Fitting a helical minibinder to a Drosophila ubiquitinyl hydrolase

The chemical problem at this site was that oily and polar groups sat side by side. Leucine, methionine and aromatic rings offered surface to bury, but among them lay amides and charged groups, which give up water at a cost unless they find new partners. The target was ubiquitinyl hydrolase 1 from Drosophila, possibly a single domain of it, and the binder was a helical protein of 64 residues.

Target sequence: MPARIYHERQVAQLCALHALNNLYQRRNLFTKQQLDNYCYALTPRVWLNPHRSWLGWGNYDINVIMYAVQQMNCETIWFDRRRDPHCLNLAEIFGFILNIGVAVRFAYYIQLPGVRSRHWVALRRIEGNYYNLDSKLAQPRCIGNANKFLDYLRQQLRPGNDHELFIIVRRQRAEQQCWLMPEYRLMQEGE

Starting binder: MSEVERRRREELQQYLRELESRKTPETQKLVRRVRRAMREIGRDGSASAYFRVLSEVFAFLRRR

Here is the predicted structure of the unmutated complex.
């Protein structure tokens, strides 16, 4: 394992914060206060966050992640899980955010009905290999080379998994569909 | 319409109200795109359209 992989372990309910800092490999690039400010800026005036104020958990949604990533001149692209990951141009992709839907439950009992949390995981290439930078792990987990990473994505996105994949790319690359291999760049010009 | 799709429509509606209150030419273009994305919710490819429009909204809000 490269000795210089930055990895934050999860503290409380801040997995989105840790995923962002792990994605960019920088300590304190984002802070809880910054994400809270983004959440406030994104909340419509006529709609409050009753679950946030009611439960006080500070769960961040994809909206906050998308907004934060834009501060780094990147864009977030939702990956349609019906497509095979081999369509991805991995060399042009900065990184990935994997979202795992997690039902909230008691240790002995079943999940609380209607209460779900989302776990955010950063994935990216570091020095030739792809790493799972999940903040719940004690250390980064090596996935392997590009081929092993594509197999990993196929496994994560299998039918039945409550997973979503988000592709993080530099803004200019997003506009030109550079995140797709050329043969998969369908022109939507007639759209 | 699924619960996710209903939530996405409600969210875009709230952003639409915020954008319409600004009354600038730049926001009028974005307003039209948001309305189109709202009408397409539930159709094939609506998730991609939703996230694309959301990115445009956030870029607009960031410049403030």
């Amino acid at each position: 394992m490269p000795a210089r992989i930055y990895h934050e372990r999860q503290v409380a309910q801040l997995c989105a914060l840790h995923a962002l800092n792990n994605l960019y490999q920088r300590r304190n690039l984002f802070t809880k206060q910054q994400l809270d400010n983004y959440c406030y800026a994104l909340t419509p005036r006529v709609w409050l966050n009753p679950h946030r104020s009611w439960l006080g958990w500070g769960n961040y949604d994809i909206n906050v992640i998308m907004y934060a990533v834009q501060q780094m001149n990147c864009e977030t692209i939702w990956f349609d899980r019906r497509r095979d990951p081999h369509c991805l141009n991995l060399a042009e992709i900065f990184g990935f955010i994997l979202n795992i839907g997690v039902a909230v439950r008691f240790a002995y009992y079943i999940q609380l009905p209607g209460v779900r949390s989302r776990h955010w995981v950063a994935l990216r290439r570091i020095e030739g290999n792809y790493y799972n930078l999940d903040s719940k792990l004690a250390q980064p987990r090596c996935i392997g080379n590009a081929n092993k990473f594509l197999d990993y994505l196929r496994q994560q996105l299998r039918p039945g998994n409550d997973h979503e994949l988000f592709i993080i790319v530099r803004r200019q690359r997003a506009e030109q569909q550079c995140w797709l291999m050329p043969e998969y760049r369908l022109m939507q010009e007639g759209e | 319409m699924s619960e996710v799709e209903r939530r996405r429509r409600e969210e875009l509606q709230q952003y639409l109200r915020e954008l319409e209150s600004r009354k600038t030419p730049e926001t009028q273009k974005l307003v039209r795109r948001v309305r189109r994305a709202m009408r397409e919710i539930g159709r094939d490819g609506s998730a991609s359209a939703y996230f694309r429009v959301l990115s445009e909204v956030f870029a607009f809000l960031r410049r403030r």

All the structures were models, and every verdict on binding was a prediction drawn from them, with nothing measured. At the start, the binder's helix 3 lay across target L42, I62, N63, M66, Y67, Q70, W78 and F166, while its helix 1 reached target L42, P44 and N63. Each mutant was made from the best design so far, the baseline, and compared with it. Edited positions always belong to the binder.

Mutant 1. The edit was F to L at position 51, where the helix 3 ring rested against target I62, M66, W78 and F166. Predicted affinity fell. The mutant had no reliable placement on the target; leucine probably filled this aromatic pocket less well than a broad, flat ring.

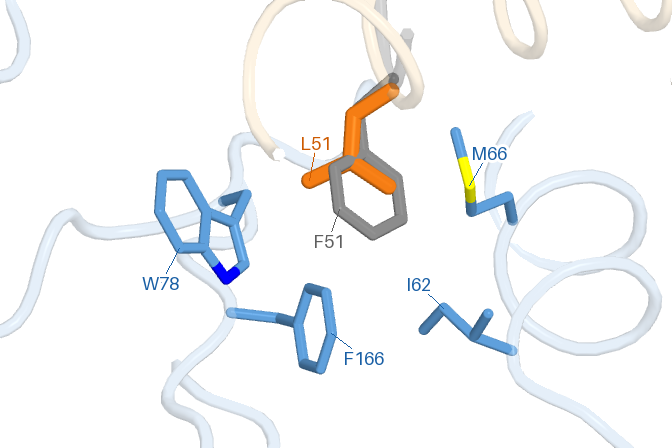
F to L at position 51 beside target I62, M66, W78 and F166, with the old side chain gray, the new one orange and target residues blue. Dashes in these pictures mark polar contacts in a single prediction; the discussion ignores those that don't recur across predictions.

Mutant 2. This combined R to H at position 36, A to L at 47, S to A at 55 and R to K at 62. Binder R36, in helix 2, had no lasting partner; A47 touched target W78, S55 hydrogen-bonded to target Q70 and E75, and R62 lay against target Q70. The mutant scored below the baseline in the prediction. Its pose was uncertain, and no single edit could be blamed.

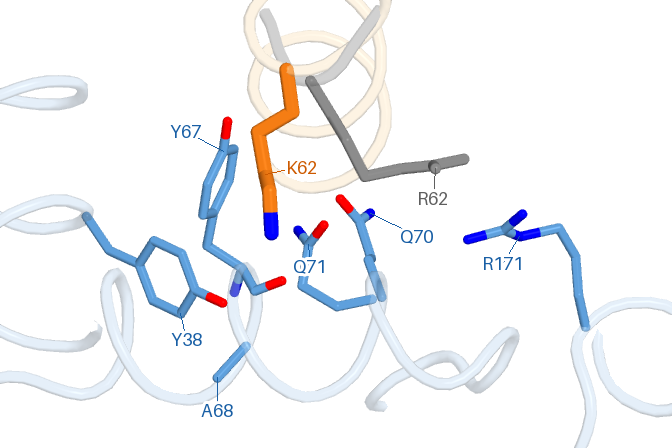
R to K at position 62, near target Y67, Q70, Q71 and R171.

Mutant 3. The edits were R to L at position 17, E to N at 18, L to F at 54 and S to A at 55. The first two residues had no steady contact, L54 leaned on target N63 and M66, and S55 bonded to target Q70 and E75. Predicted binding was reduced. No clear pose emerged; crowding at 54 or the missing hydroxyl at 55 could have contributed.

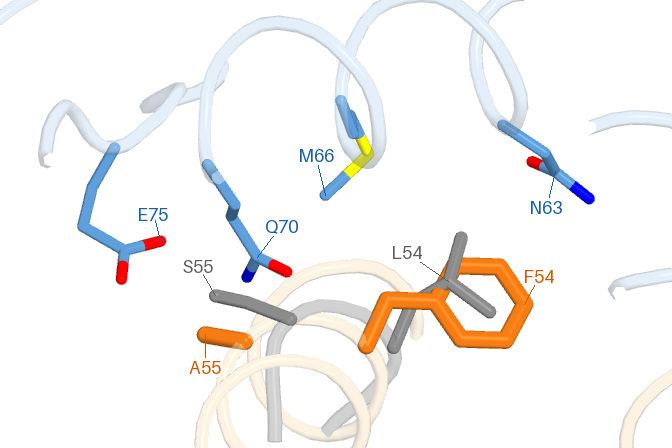
L to F at position 54 and S to A at 55, with target N63, M66, Q70 and E75.

Mutant 4. Next came A to R at position 59, a helix 3 residue whose backbone hydrogen-bonded to target Q70. Predicted affinity rose sharply, and this became the baseline. The binder shifted, R59 settled against target E75, and binder R62 moved away from the like charge of target R171. A long, positive side chain plausibly suited the acidic E75, although no salt bridge appeared in this model.

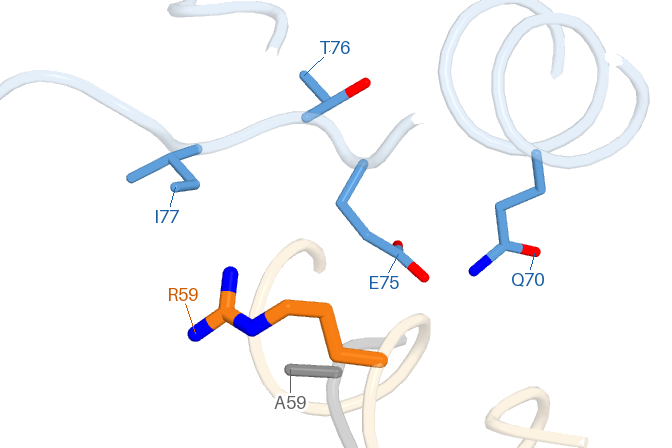
A to R at position 59, with target Q70, E75, T76 and I77.

Mutant 5. The same site went from R to Q at position 59, replacing the arginine that lay on target E75. The mutant came out far behind in the prediction. It lacked a dependable pose. Glutamine is polar but, like alanine, shorter and neutral, which suggested that arginine's charge or reach mattered.

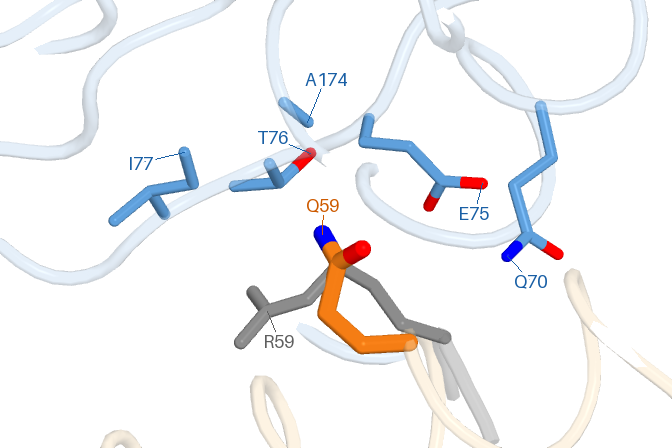
R to Q at position 59, near target Q70, E75 and I77.

Mutant 6. Here the only edit was S to A at position 55, where serine now just grazed target M66, T76, I77 and W78. Predicted binding was greatly reduced. The model could not place the binder with confidence. Such light contacts did not explain the loss, but the hydroxyl, the only group removed, seemed important.

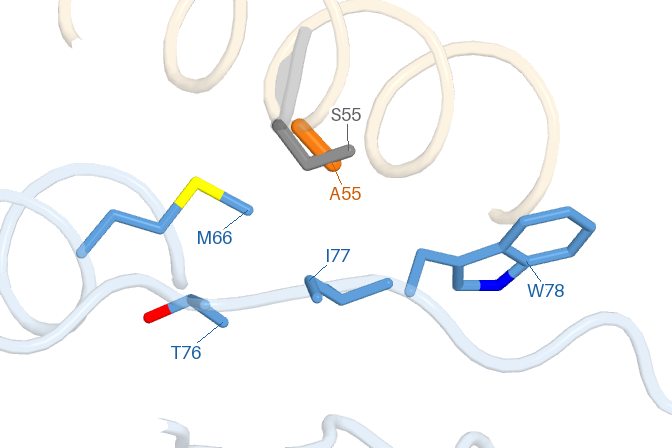
S to A at position 55, with target M66, T76, I77 and W78.

Mutant 7. The edit was F to Y at position 58, whose ring nestled among target L42, N63, M66 and Y67 while its backbone bonded to target Q70. The mutant was predicted to bind far more weakly. No trustworthy pose remained. The added hydroxyl may have met a snug, largely oily pocket with no room or partner for it.

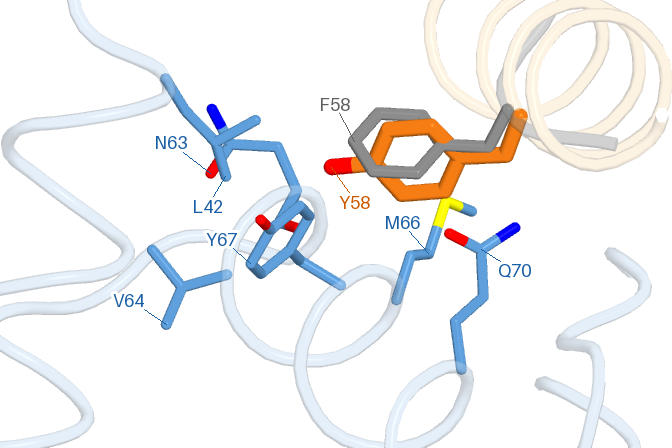
F to Y at position 58, among target L42, N63, M66 and Y67.

Mutant 8. This was R to A at position 62, where the helix 3 arginine stretched over target L42 and Y67. Predicted affinity fell steeply. The placement became uncertain. Arginine's long hydrocarbon stem can cover nonpolar surface, and alanine presumably could not reach it.

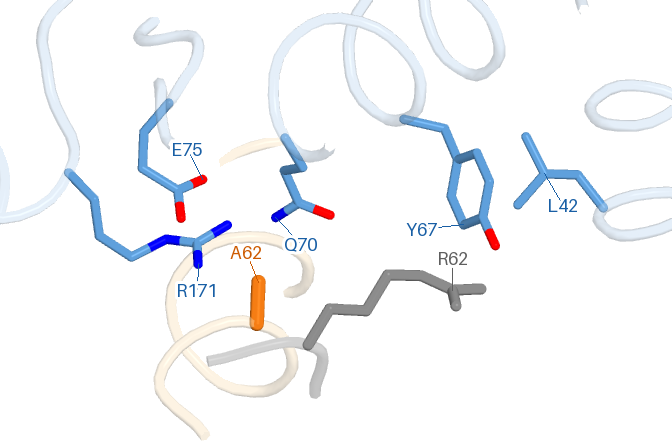
R to A at position 62, with target L42, Y67, Q70 and R171.

Mutant 9. The edit was S to L at position 55, again the serine brushing target M66, T76, I77 and W78. It scored far below the baseline in the prediction. No settled pose was found. Since both a smaller and a larger nonpolar residue had lost, this spot probably needed a small polar group.

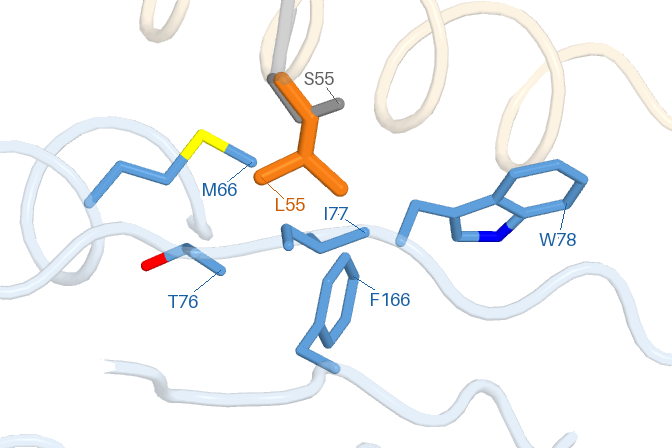
S to L at position 55, near target M66, T76, I77 and W78.

Mutant 10. The edit was F to Y at position 51, whose ring then touched target I62, W78, E164 and F166. The mutant was predicted to bind far more tightly and became the baseline. Tyrosine kept the same neighbors, binder R7 and E11 gained contact with target P44, and binder R62 returned near target R171. Unlike leucine, tyrosine preserved the ring, and its hydroxyl may have suited the polar rim at E164, though no hydrogen bond was seen.

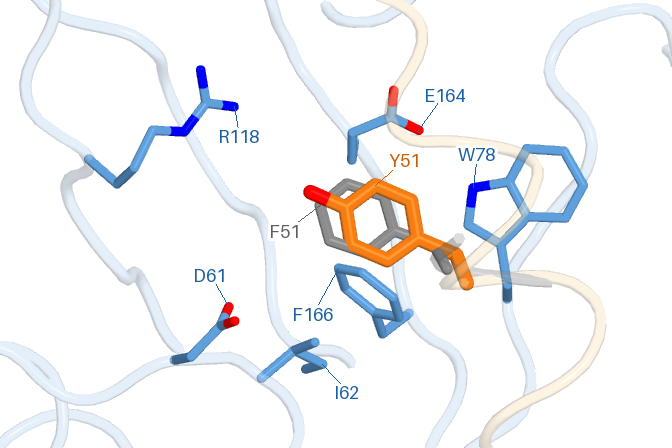
F to Y at position 51, with target I62, W78, E164 and F166.

Mutant 11. This combined R to L at position 7, R to Y at 8, E to L at 10 and S to T at 55. Both helix 1 arginines formed salt bridges with target D61, and E10 lay on target P44, V46 and W47. S55 touched target M66 and bonded to the backbone of target T76. Predicted binding was much reduced. The pose was unresolved; lost salt bridges or threonine's extra methyl were possible causes, but could not be separated.

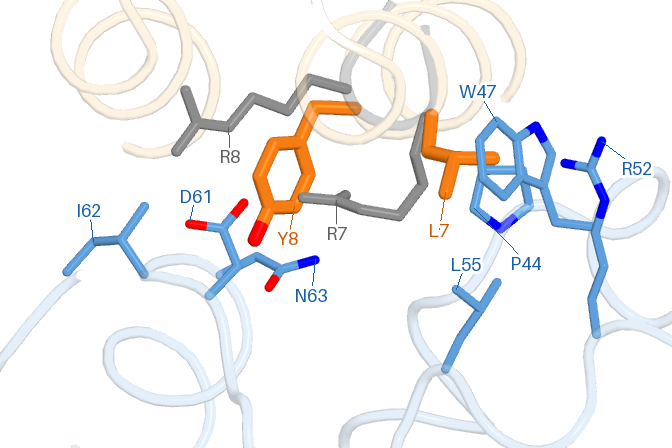
R to L at position 7 and R to Y at 8, near target P44, W47 and D61.

Mutant 12. The edit was Q to G at position 14, where the helix 1 glutamine hydrogen-bonded to the backbone of target R45. Predicted binding was essentially unchanged, so the baseline stayed. Glycine had no steady partner, and helix 1 traded some contacts with target W47 and P44 for others with T43 and V46. The bond was apparently dispensable or compensated.

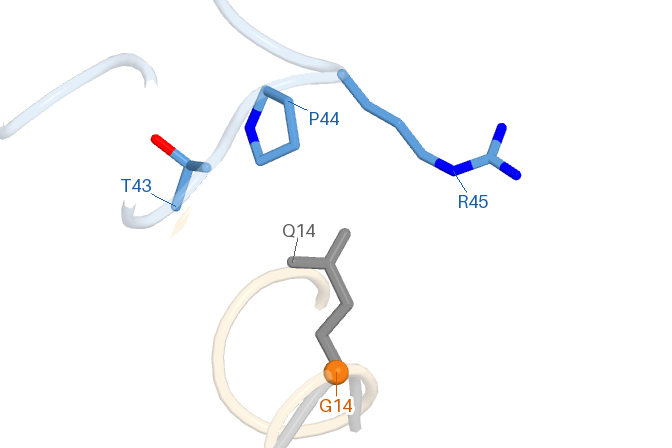
Q to G at position 14, with target T43, P44 and R45.

Mutant 13. The edits were R to H at position 6, R to A at 8, L to I at 54 and R to F at 62. Binder R6 touched target W47, R8 paired with target D61, L54 met target N63 and M66, and R62 bonded to the backbone of target Q70, close to R171. In the prediction, the mutant finished far behind. It had no reliable pose. Any relief of repulsion from R171 was seemingly outweighed by disruption on one or both helices.

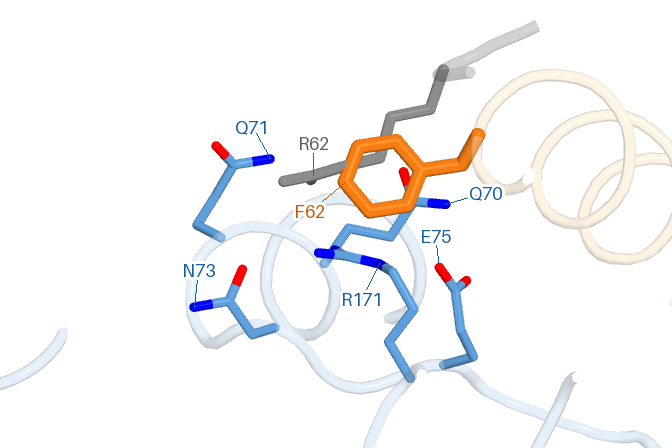
R to F at position 62, near target Q70, Q71 and R171.

Mutant 14. The edit was E to Q at position 11, where glutamate touched target P44 and hydrogen-bonded to target N63. Predicted affinity fell a long way. Glutamine kept the hydrogen bond, but the pose shifted: binder E3 and R6 left target W47, and E3 lost its salt bridge with target R52. The charge may have helped hold this particular placement of helix 1.

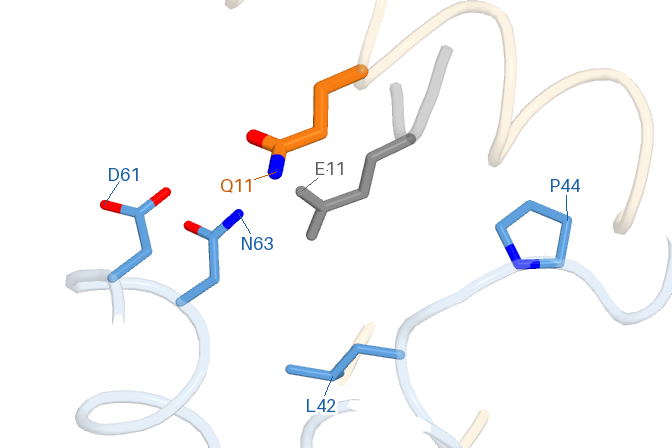
E to Q at position 11, with target L42, P44, D61 and N63.

Mutant 15. This combined R to F at position 7, E to K at 11, Q to M at 14 and L to P at 54. The old residues had bonded to target D61, N63 and the R45 backbone, respectively, with L54 resting on target N63 and M66. The mutant was predicted to bind much more weakly. No credible pose emerged. Proline tends to break helices, but the altered polar contacts were suspects too.

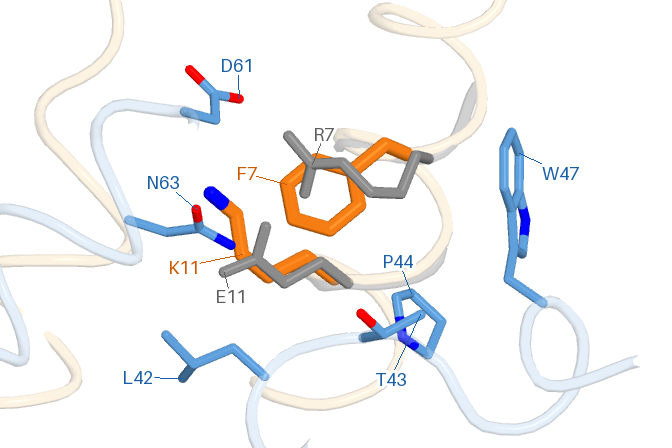
R to F at position 7 and E to K at 11, near target P44, W47, D61 and N63.

Mutant 16. The edit was L to I at position 61, a helix 3 residue with no regular target partner. Predicted affinity held about level, and the edit was not kept. Isoleucine also stayed clear of the target, which probably explained the indifference.

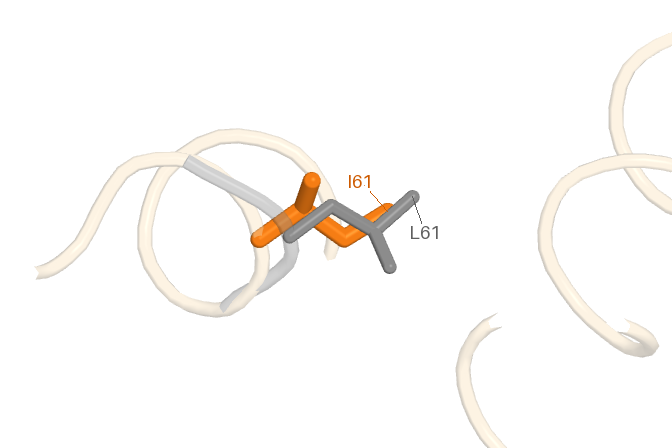
L to I at position 61, with no target residue close enough to draw.

Mutant 17. The edits were E to Q at position 11, Q to G at 14, S to E at 48 and L to I at 61. Binder E11 had engaged target P44 and N63, Q14 the backbone of target R45, and S48 target W78, while L61 had no partner. Predicted binding improved, and all four edits entered the baseline. In a shifted pose, Q11 still bonded to target N63, and G14 skimmed target P44 and V46. E48 kept W78 and added a hydrogen bond to target Q188, and I61 reached target Y67. Binder Y15 engaged target L42 and P44, while binder E3 and R6 left target W47. These gains may have offset the cost that Q11 carried alone, but E48 was never tested separately and could not take the credit.

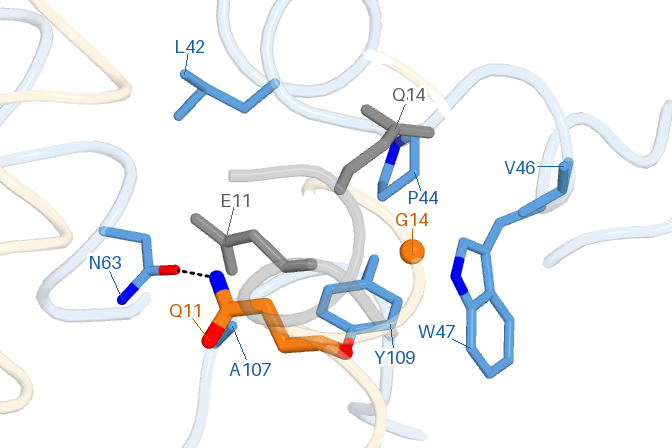
E to Q at position 11 and Q to G at 14, with target L42, P44, V46 and N63.

Mutant 18. The edit was V to R at position 4, a helix 1 residue without steady target contact. The mutant scored about even with the baseline in the prediction and was not kept. Arginine formed a salt bridge with target E164 but also approached target R118, so attraction and repulsion may have cancelled.

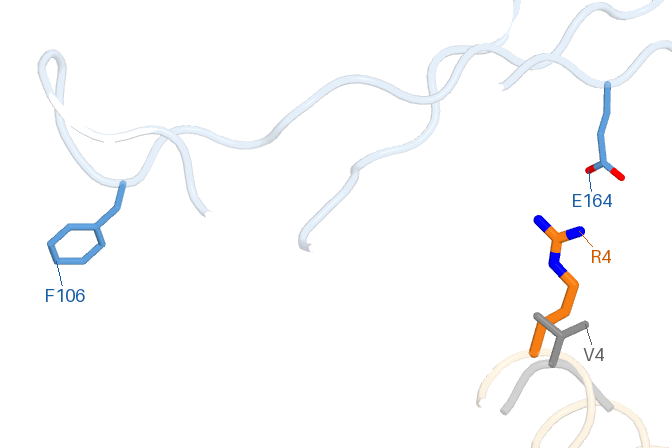
V to R at position 4, with target F106 and E164.

The best design was mutant 17, carrying Q11, G14, E48, Y51, R59 and I61. It had a confidently modelled interface and was predicted to bind far more tightly than the start.

Final binder: MSEVERRRREQLQGYLRELESRKTPETQKLVRRVRRAMREIGRDGSAEAYYRVLSEVFRFIRRR

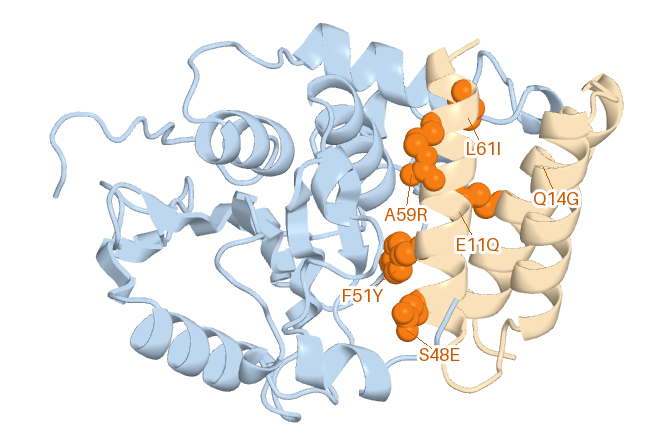
The final complex, with the target pale blue, the binder pale orange and side chains that differ from the start as orange spheres.

So what did this target want? The predictions favored an interface carried by helix 3, with an aromatic ring at binder position 51, preferably tyrosine, against target I62, M66, W78 and F166, and phenylalanine at 58 among target L42, N63, M66 and Y67. They favored serine at 55, which ended up hydrogen-bonded to target Q70 and E75, and arginine at 59, which finally formed a salt bridge with E75. Arginine at 62 covered target Y67, Q70 and Q71 and was favored despite nearby R171. Leucine at 54 held target M66, though its replacements were only tried in combinations.

On helix 1, the favored design had a hydrogen-bonding residue at 11 facing target N63 and tyrosine at 15 on target L42 and P44, while positions 4 and 14 tolerated the edits tried. The predictions argued against leucine at 51, tyrosine at 58, nonpolar residues at 55, shortening the arginines at 59 or 62, and removing the charge at 11 without accompanying edits.